Designing a minibinder against a DUF6984 family protein

The target is a DUF6984 family protein from Burkholderiaceae, and the chain used here may be one domain of it.

Target sequence: MKFKLQGICMINDKWAVRDNEIELIRALLNHAFPGDDAFSIQVDQMEMMLSFNHDDTILKIGFGSSYQQFRNQVIRPKLSGSIEASGIDSDGGVVNVILWITDGEIKELEFLRPDSKPVQRQPRAGDLTDFQRAI

The site lies mostly on strands. Target W100, I58 and I98 offer nonpolar surface, while E84, E108, E110 and K60 supply charge, and the site extends to the end of the chain, Q132 to I135.

Starting binder, 67 residues: MKEEIYLILREAIENYGFEEVVEILRKILEKYPDFTMDDFFEIVEIFEGEDIDTRIIRQALREVFRQ

The binder meets this surface with helix 3, helix 4 and its tail. All structures and changes in binding described here are predictions, not measurements. Each round mutates the current lead, meaning the best design so far, and is judged against it.

Round 1. Variant I13L has a predicted affinity similar to that of the starting design. Position 13 sits in binder helix 1, where neither isoleucine nor leucine keeps contact with the target. A salt bridge appears elsewhere, between binder R55 and target D55, but brings no clear benefit. The mutation is not kept.

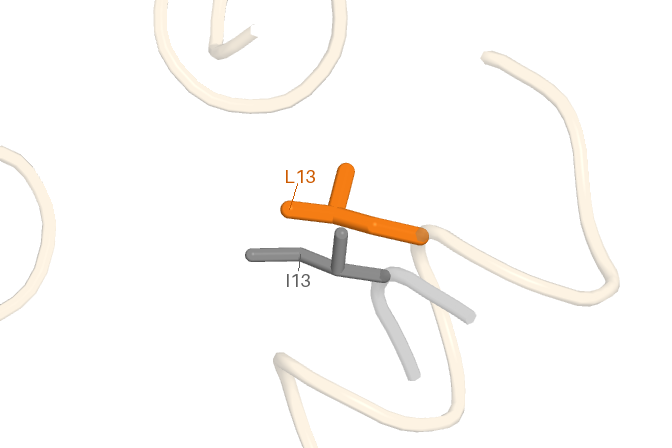
I13L is shown with the old side chain gray and the new one orange; target residues, blue in close-ups, are too distant to appear here. Only one of the repeated predictions is pictured each time, with dashes for its possible hydrogen bonds; the text counts only contacts that most of the models share.

Round 2. After D38E, the binder is expected to lose affinity relative to the current lead. In helix 3, D38 hydrogen-bonds to target S80 and lies near the like-charged target D103. The variant cannot be placed reliably on the target. Glutamate keeps the charge, so its extra length may spoil the hydrogen bond or worsen the repulsion. D38 stays.

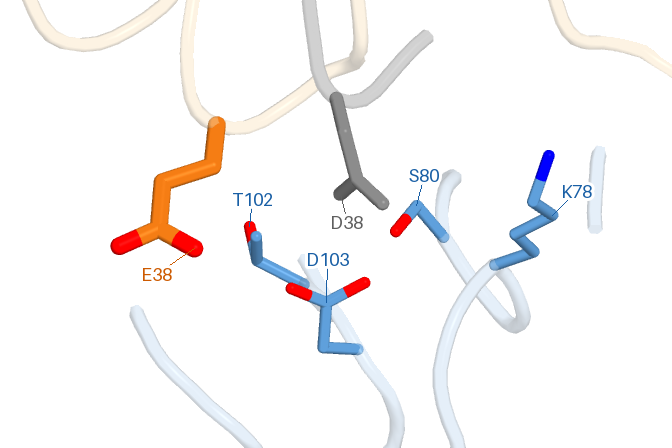
D38E is shown with target K78, S80, T102 and D103.

Round 3. Now, when it comes to R58F, predicted binding gets worse. From helix 4, R58 rests against target I58 and W100 and forms salt bridges with E108 and E110. Phenylalanine offers nonpolar surface but no charge to pair with these acids, which may be why the variant finds no convincing fit. It is dropped.

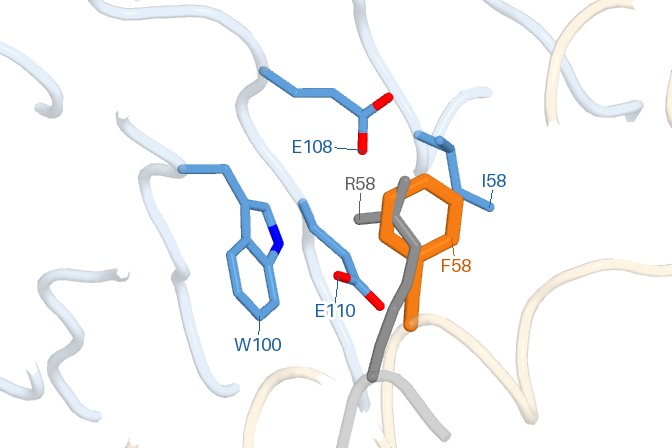
R58F is shown with target I58, W100, E108 and E110.

Round 4. The outcome of R62H is a predicted loss of binding. R62, a helical turn beyond R58, lies against target S82, I98 and W100 and pairs with E84 and E110. The variant's placement is uncertain, but histidine, shorter and mostly neutral, probably cannot reproduce those salt bridges. The lead is unchanged.

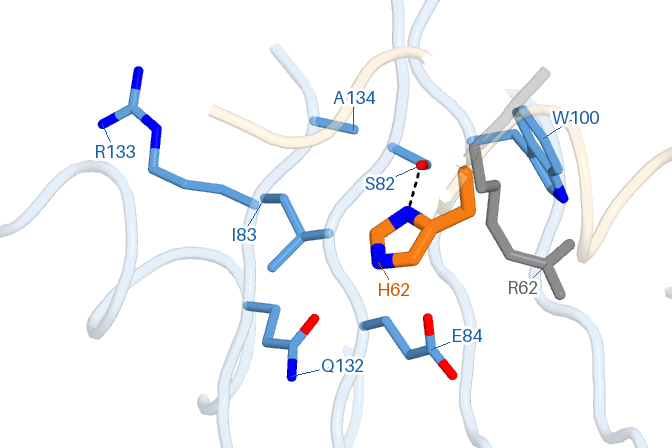
R62H appears among target residues including S82, E84 and W100.

Round 5. Variant R62D has lower computed affinity than the current lead and is set aside. No dependable bound arrangement emerges. Aspartate gives up arginine's reach and brings negative charge toward target E84 and E110. Together with histidine, it suggests that this position needs length, positive charge or both.

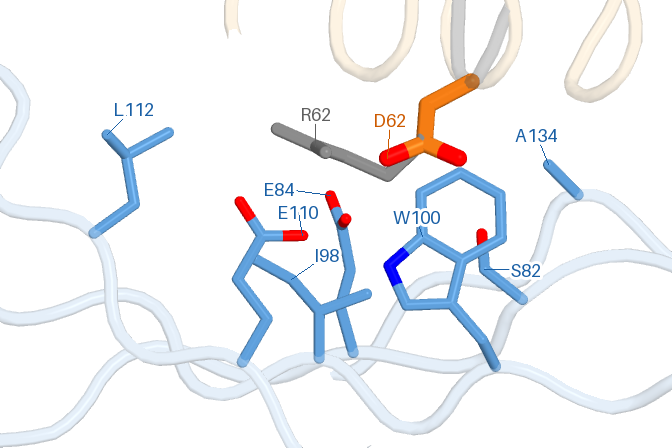
R62D, overlaid on the earlier design's pose, is shown near target E84, I98, W100 and E110.

Round 6. After R58W, the binder shows a modelled loss in affinity, and R58 is retained. How the variant would sit is unresolved. Tryptophan has more ring surface than phenylalanine, yet neither replaces arginine, so the salt bridges to target E108 and E110 likely matter more than aromatic bulk.

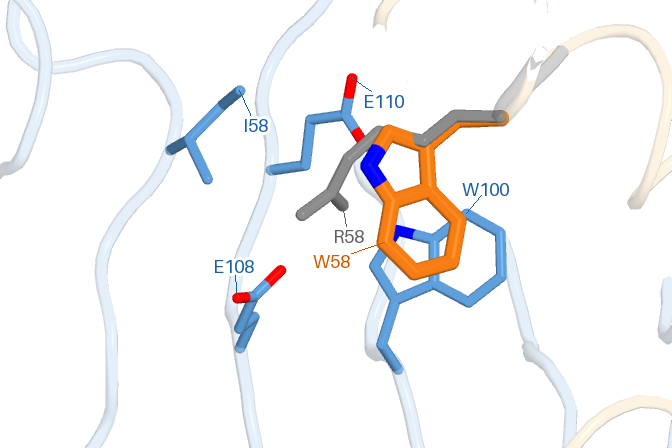
R58W, overlaid on the earlier design's pose, is shown with target I58, W100, E108 and E110.

Round 7. When it comes to F41Y with F65Y, predicted binding gets much better. In helix 3, F41 simply leans on target W100. Y41 preserves that contact, also meets T102 and K107, and hydrogen-bonds to K60 and E108. A ring tipped with a hydroxyl suits a nonpolar patch bordered by charges. In helix 4, F65 only grazes target A134 and I135, whereas Y65 settles against A134.

Elsewhere, binder E48 gains a salt bridge to target K60 and binder D51 touches target M10, although binder R58 now lies near the like charge of K60. In the tail, R66 and Q67 lose their packing against target Q132 and I135, respectively. The contacts point toward Y41, but neither mutation is tried alone, so the credit belongs to the pair. This variant becomes the current lead.

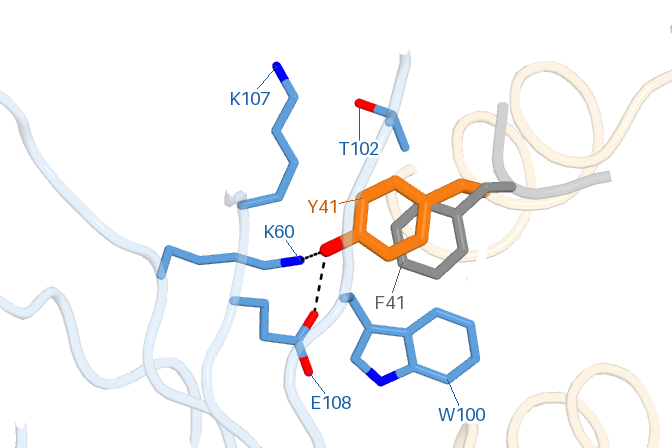
F41Y is shown with target K60, W100, T102, K107 and E108.

Round 8. The outcome of G49N with R62P is a large predicted loss of binding. G49, in helix 3, only brushes target M10, while R62 engages S82, I98, W100 and E84. Proline removes that side chain and tends to break helices, making it the likelier cause. With no trustworthy model of the complex, however, G49N cannot be cleared. Both are discarded.

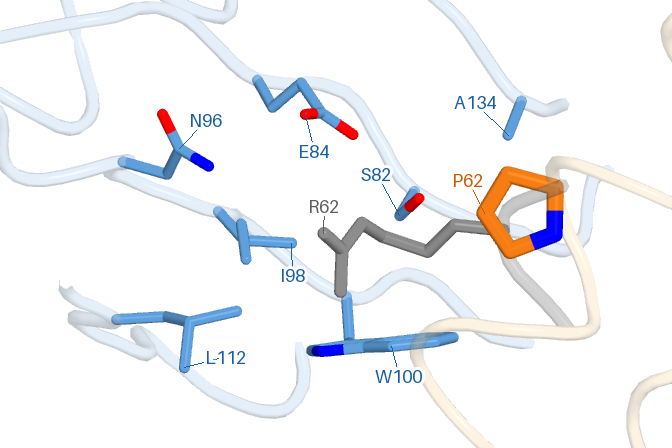
R62P, overlaid on the earlier design's pose, is shown near target S82, E84, I98 and W100.

Round 9. The variant carrying Q59M and Q67M has lower predicted affinity than the current lead. Position 59 in helix 4 touches target L112 with either side chain. In the tail, M67 keeps the backbone hydrogen bond to target R133 but loses glutamine's bond to the I135 backbone. Binder D51 also leaves target M10. Losing the polar amide at 67 is a plausible cause, though it is not isolated. Neither mutation is kept.

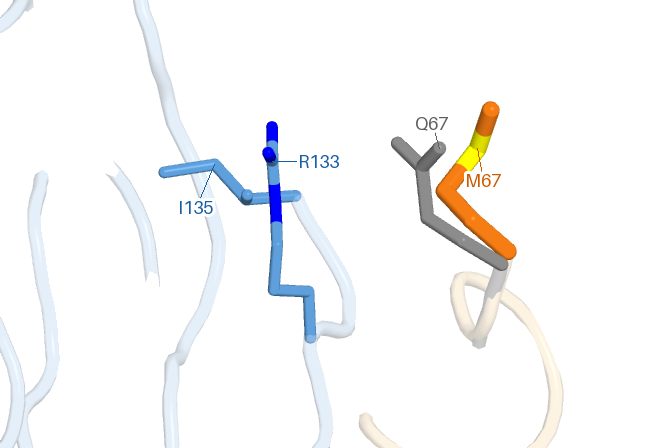
Q67M is shown with target R133 and I135.

Round 10. After D51G and R62P, the binder is predicted to suffer a large loss in affinity. Glycine removes the loop side chain that touches target M10, proline again removes the arginine serving E84 and W100, and no clear docking results. Two large losses sharing R62P cast suspicion on the proline, although it has a partner each time. The lead stands.

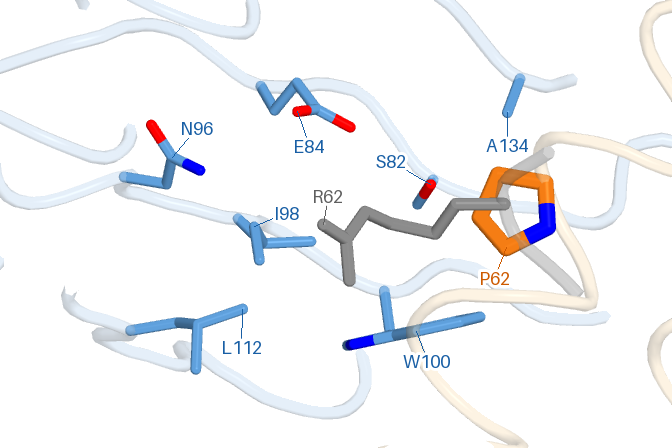
R62P from this variant, laid onto the earlier design's pose, appears near target S82, E84, I98 and W100.

Round 11. Now, with Y41E, modelled binding gets much worse, and the binder's position becomes uncertain. Glutamate lacks the ring that covers target W100, T102 and K107. It could in principle pair with target K60, but would also bring negative charge near E108. The aromatic ring thus appears important, and Y41 stays.

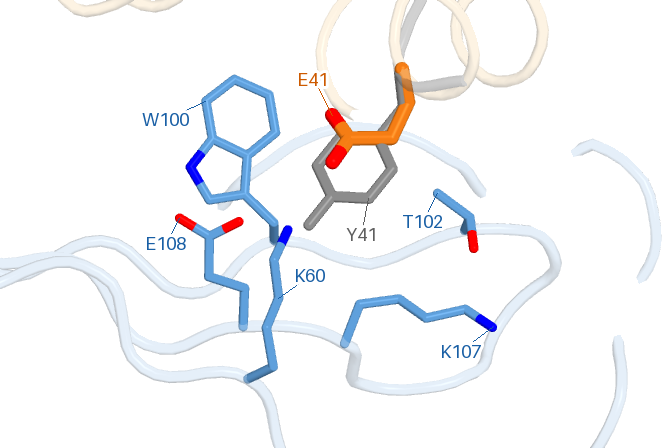
Y41E, overlaid on the earlier design's pose, is shown with target K60, W100, T102, K107 and E108.

Round 12. The outcome of M37F is a predicted gain in binding. In helix 3, M37 lies over target S80, G81 and W100, and F37 keeps these contacts while extending to T102. A broad, rigid ring probably covers this patch better than a flexible chain. Meanwhile, binder Y65 gains a backbone hydrogen bond with target I135, and binder D51 loses touch with target M10. F37 joins Y41 and Y65 in the current lead.

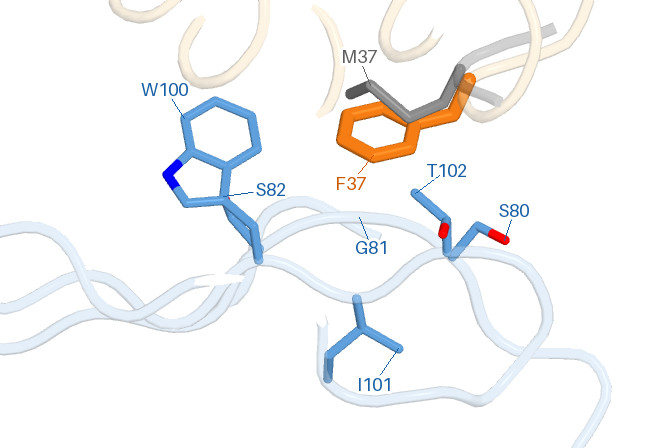
M37F appears among target residues including S80, G81, W100 and T102.

Round 13. The variant with E23R and Q59K is similar to the current lead in computed affinity. Position 23 in helix 2 has no lasting target contact before or after. The same holds for position 59, which in this lead no longer rests on target L112. Added positive charge seems to offer little without a partner, and neither mutation is adopted.

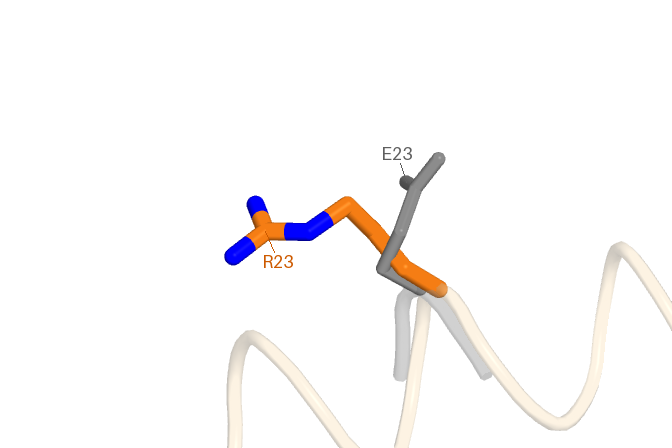
E23R is shown with no target residue near enough to draw.

Round 14. After E11D and I56V, the binder is expected to match the current lead in affinity. Each mutation shortens a side chain while preserving its character, in helix 1 and helix 4 respectively. Neither position engages the target steadily in either form, which fits the neutral result. The lead is unchanged.

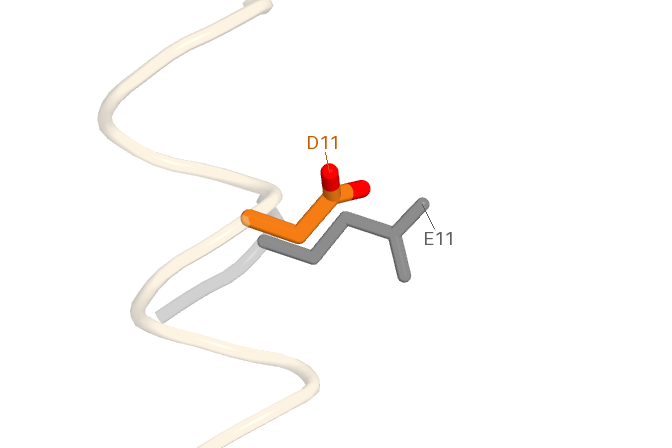
E11D is shown with no target residue in drawing range.

Round 15. When it comes to F37L with Q67E, predicted binding gets much worse, and the complex cannot be modelled with confidence. Leucine removes the ring spanning target S80, G81, W100 and T102. Q67 lies along target R133 and hydrogen-bonds to it and to the I135 backbone, and glutamate's charged side chain cannot donate hydrogen bonds as glutamine's can. Either mutation or both could be responsible, and both are dropped.

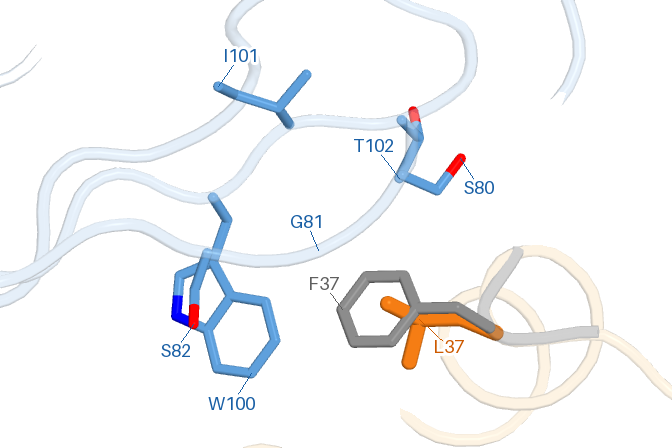
F37L appears among target residues including S80, G81, W100 and T102.

Round 16. The outcome of D39Q is no real change in predicted binding. Although it follows F37 and D38 in helix 3, position 39 makes no persistent target contact with either side chain. Neighbours in a helix point in different directions, which probably explains the tolerance. D39 stays.

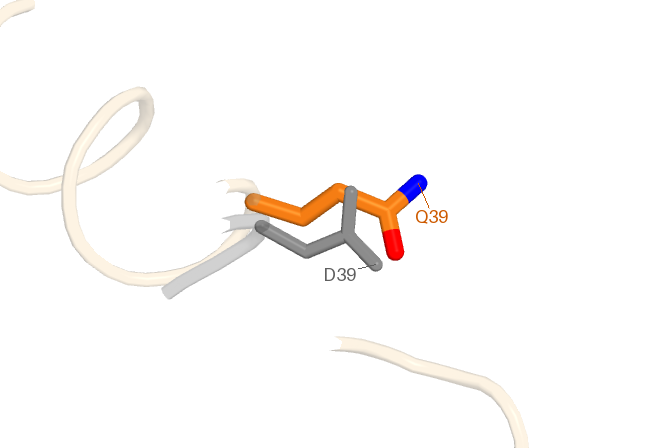
D39Q is shown without target residues, none being close enough.

Round 17. Variant R55K has about the same predicted affinity as the current lead and is not adopted. In helix 4, R55 touches target L112 and hydrogen-bonds to S116, while lysine holds neither contact. These interactions apparently contribute little: a visible contact need not be an important one.

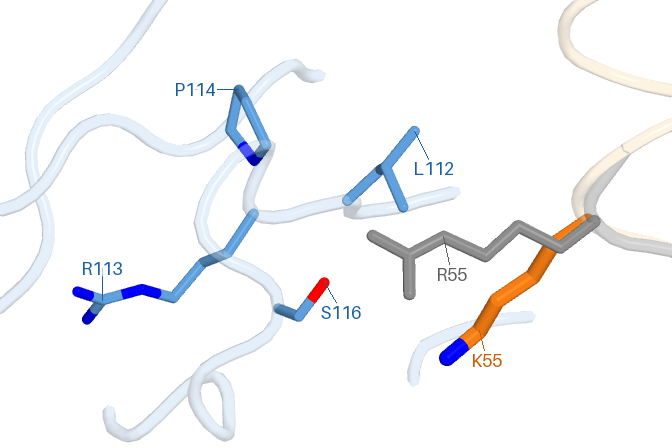
R55K is shown with target L112, R113, P114 and S116.

The best design overall is the lead from round 12. It carries M37F, F41Y and F65Y and is predicted to bind far better than the start, with a confidently modelled interface.

Final binder: MKEEIYLILREAIENYGFEEVVEILRKILEKYPDFTFDDFYEIVEIFEGEDIDTRIIRQALREVYRQ

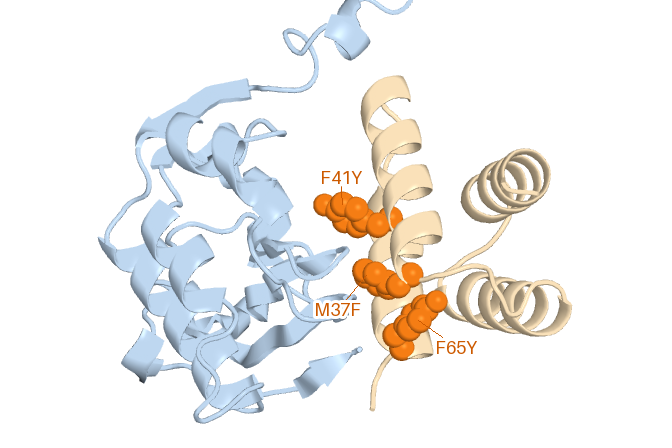
The final complex shows the target in pale blue and the binder in pale orange, with the side chains changed from the start as orange spheres.

What, then, does this target want? The predictions favor surrounding target W100 with aromatic rings from helix 3 and arginines from helix 4. On the binder, this means phenylalanine at 37 and tyrosine at 41, where the hydroxyl can reach target K60 and E108. It also means R58 for target E108 and E110, and R62 for target E84. Around this core, the predictions favor the short aspartate at 38 and, with less certainty because they change only alongside other positions, tyrosine at 65 and glutamine at 67 along the target's last residues.

They disfavor aromatics at 58, histidine or aspartate at 62, glutamate at 38 or 41, and probably proline at 62. The mutations tried at binder positions 11, 13, 23, 39, 55 and 56, along with Q59K, leave predicted binding about where it was.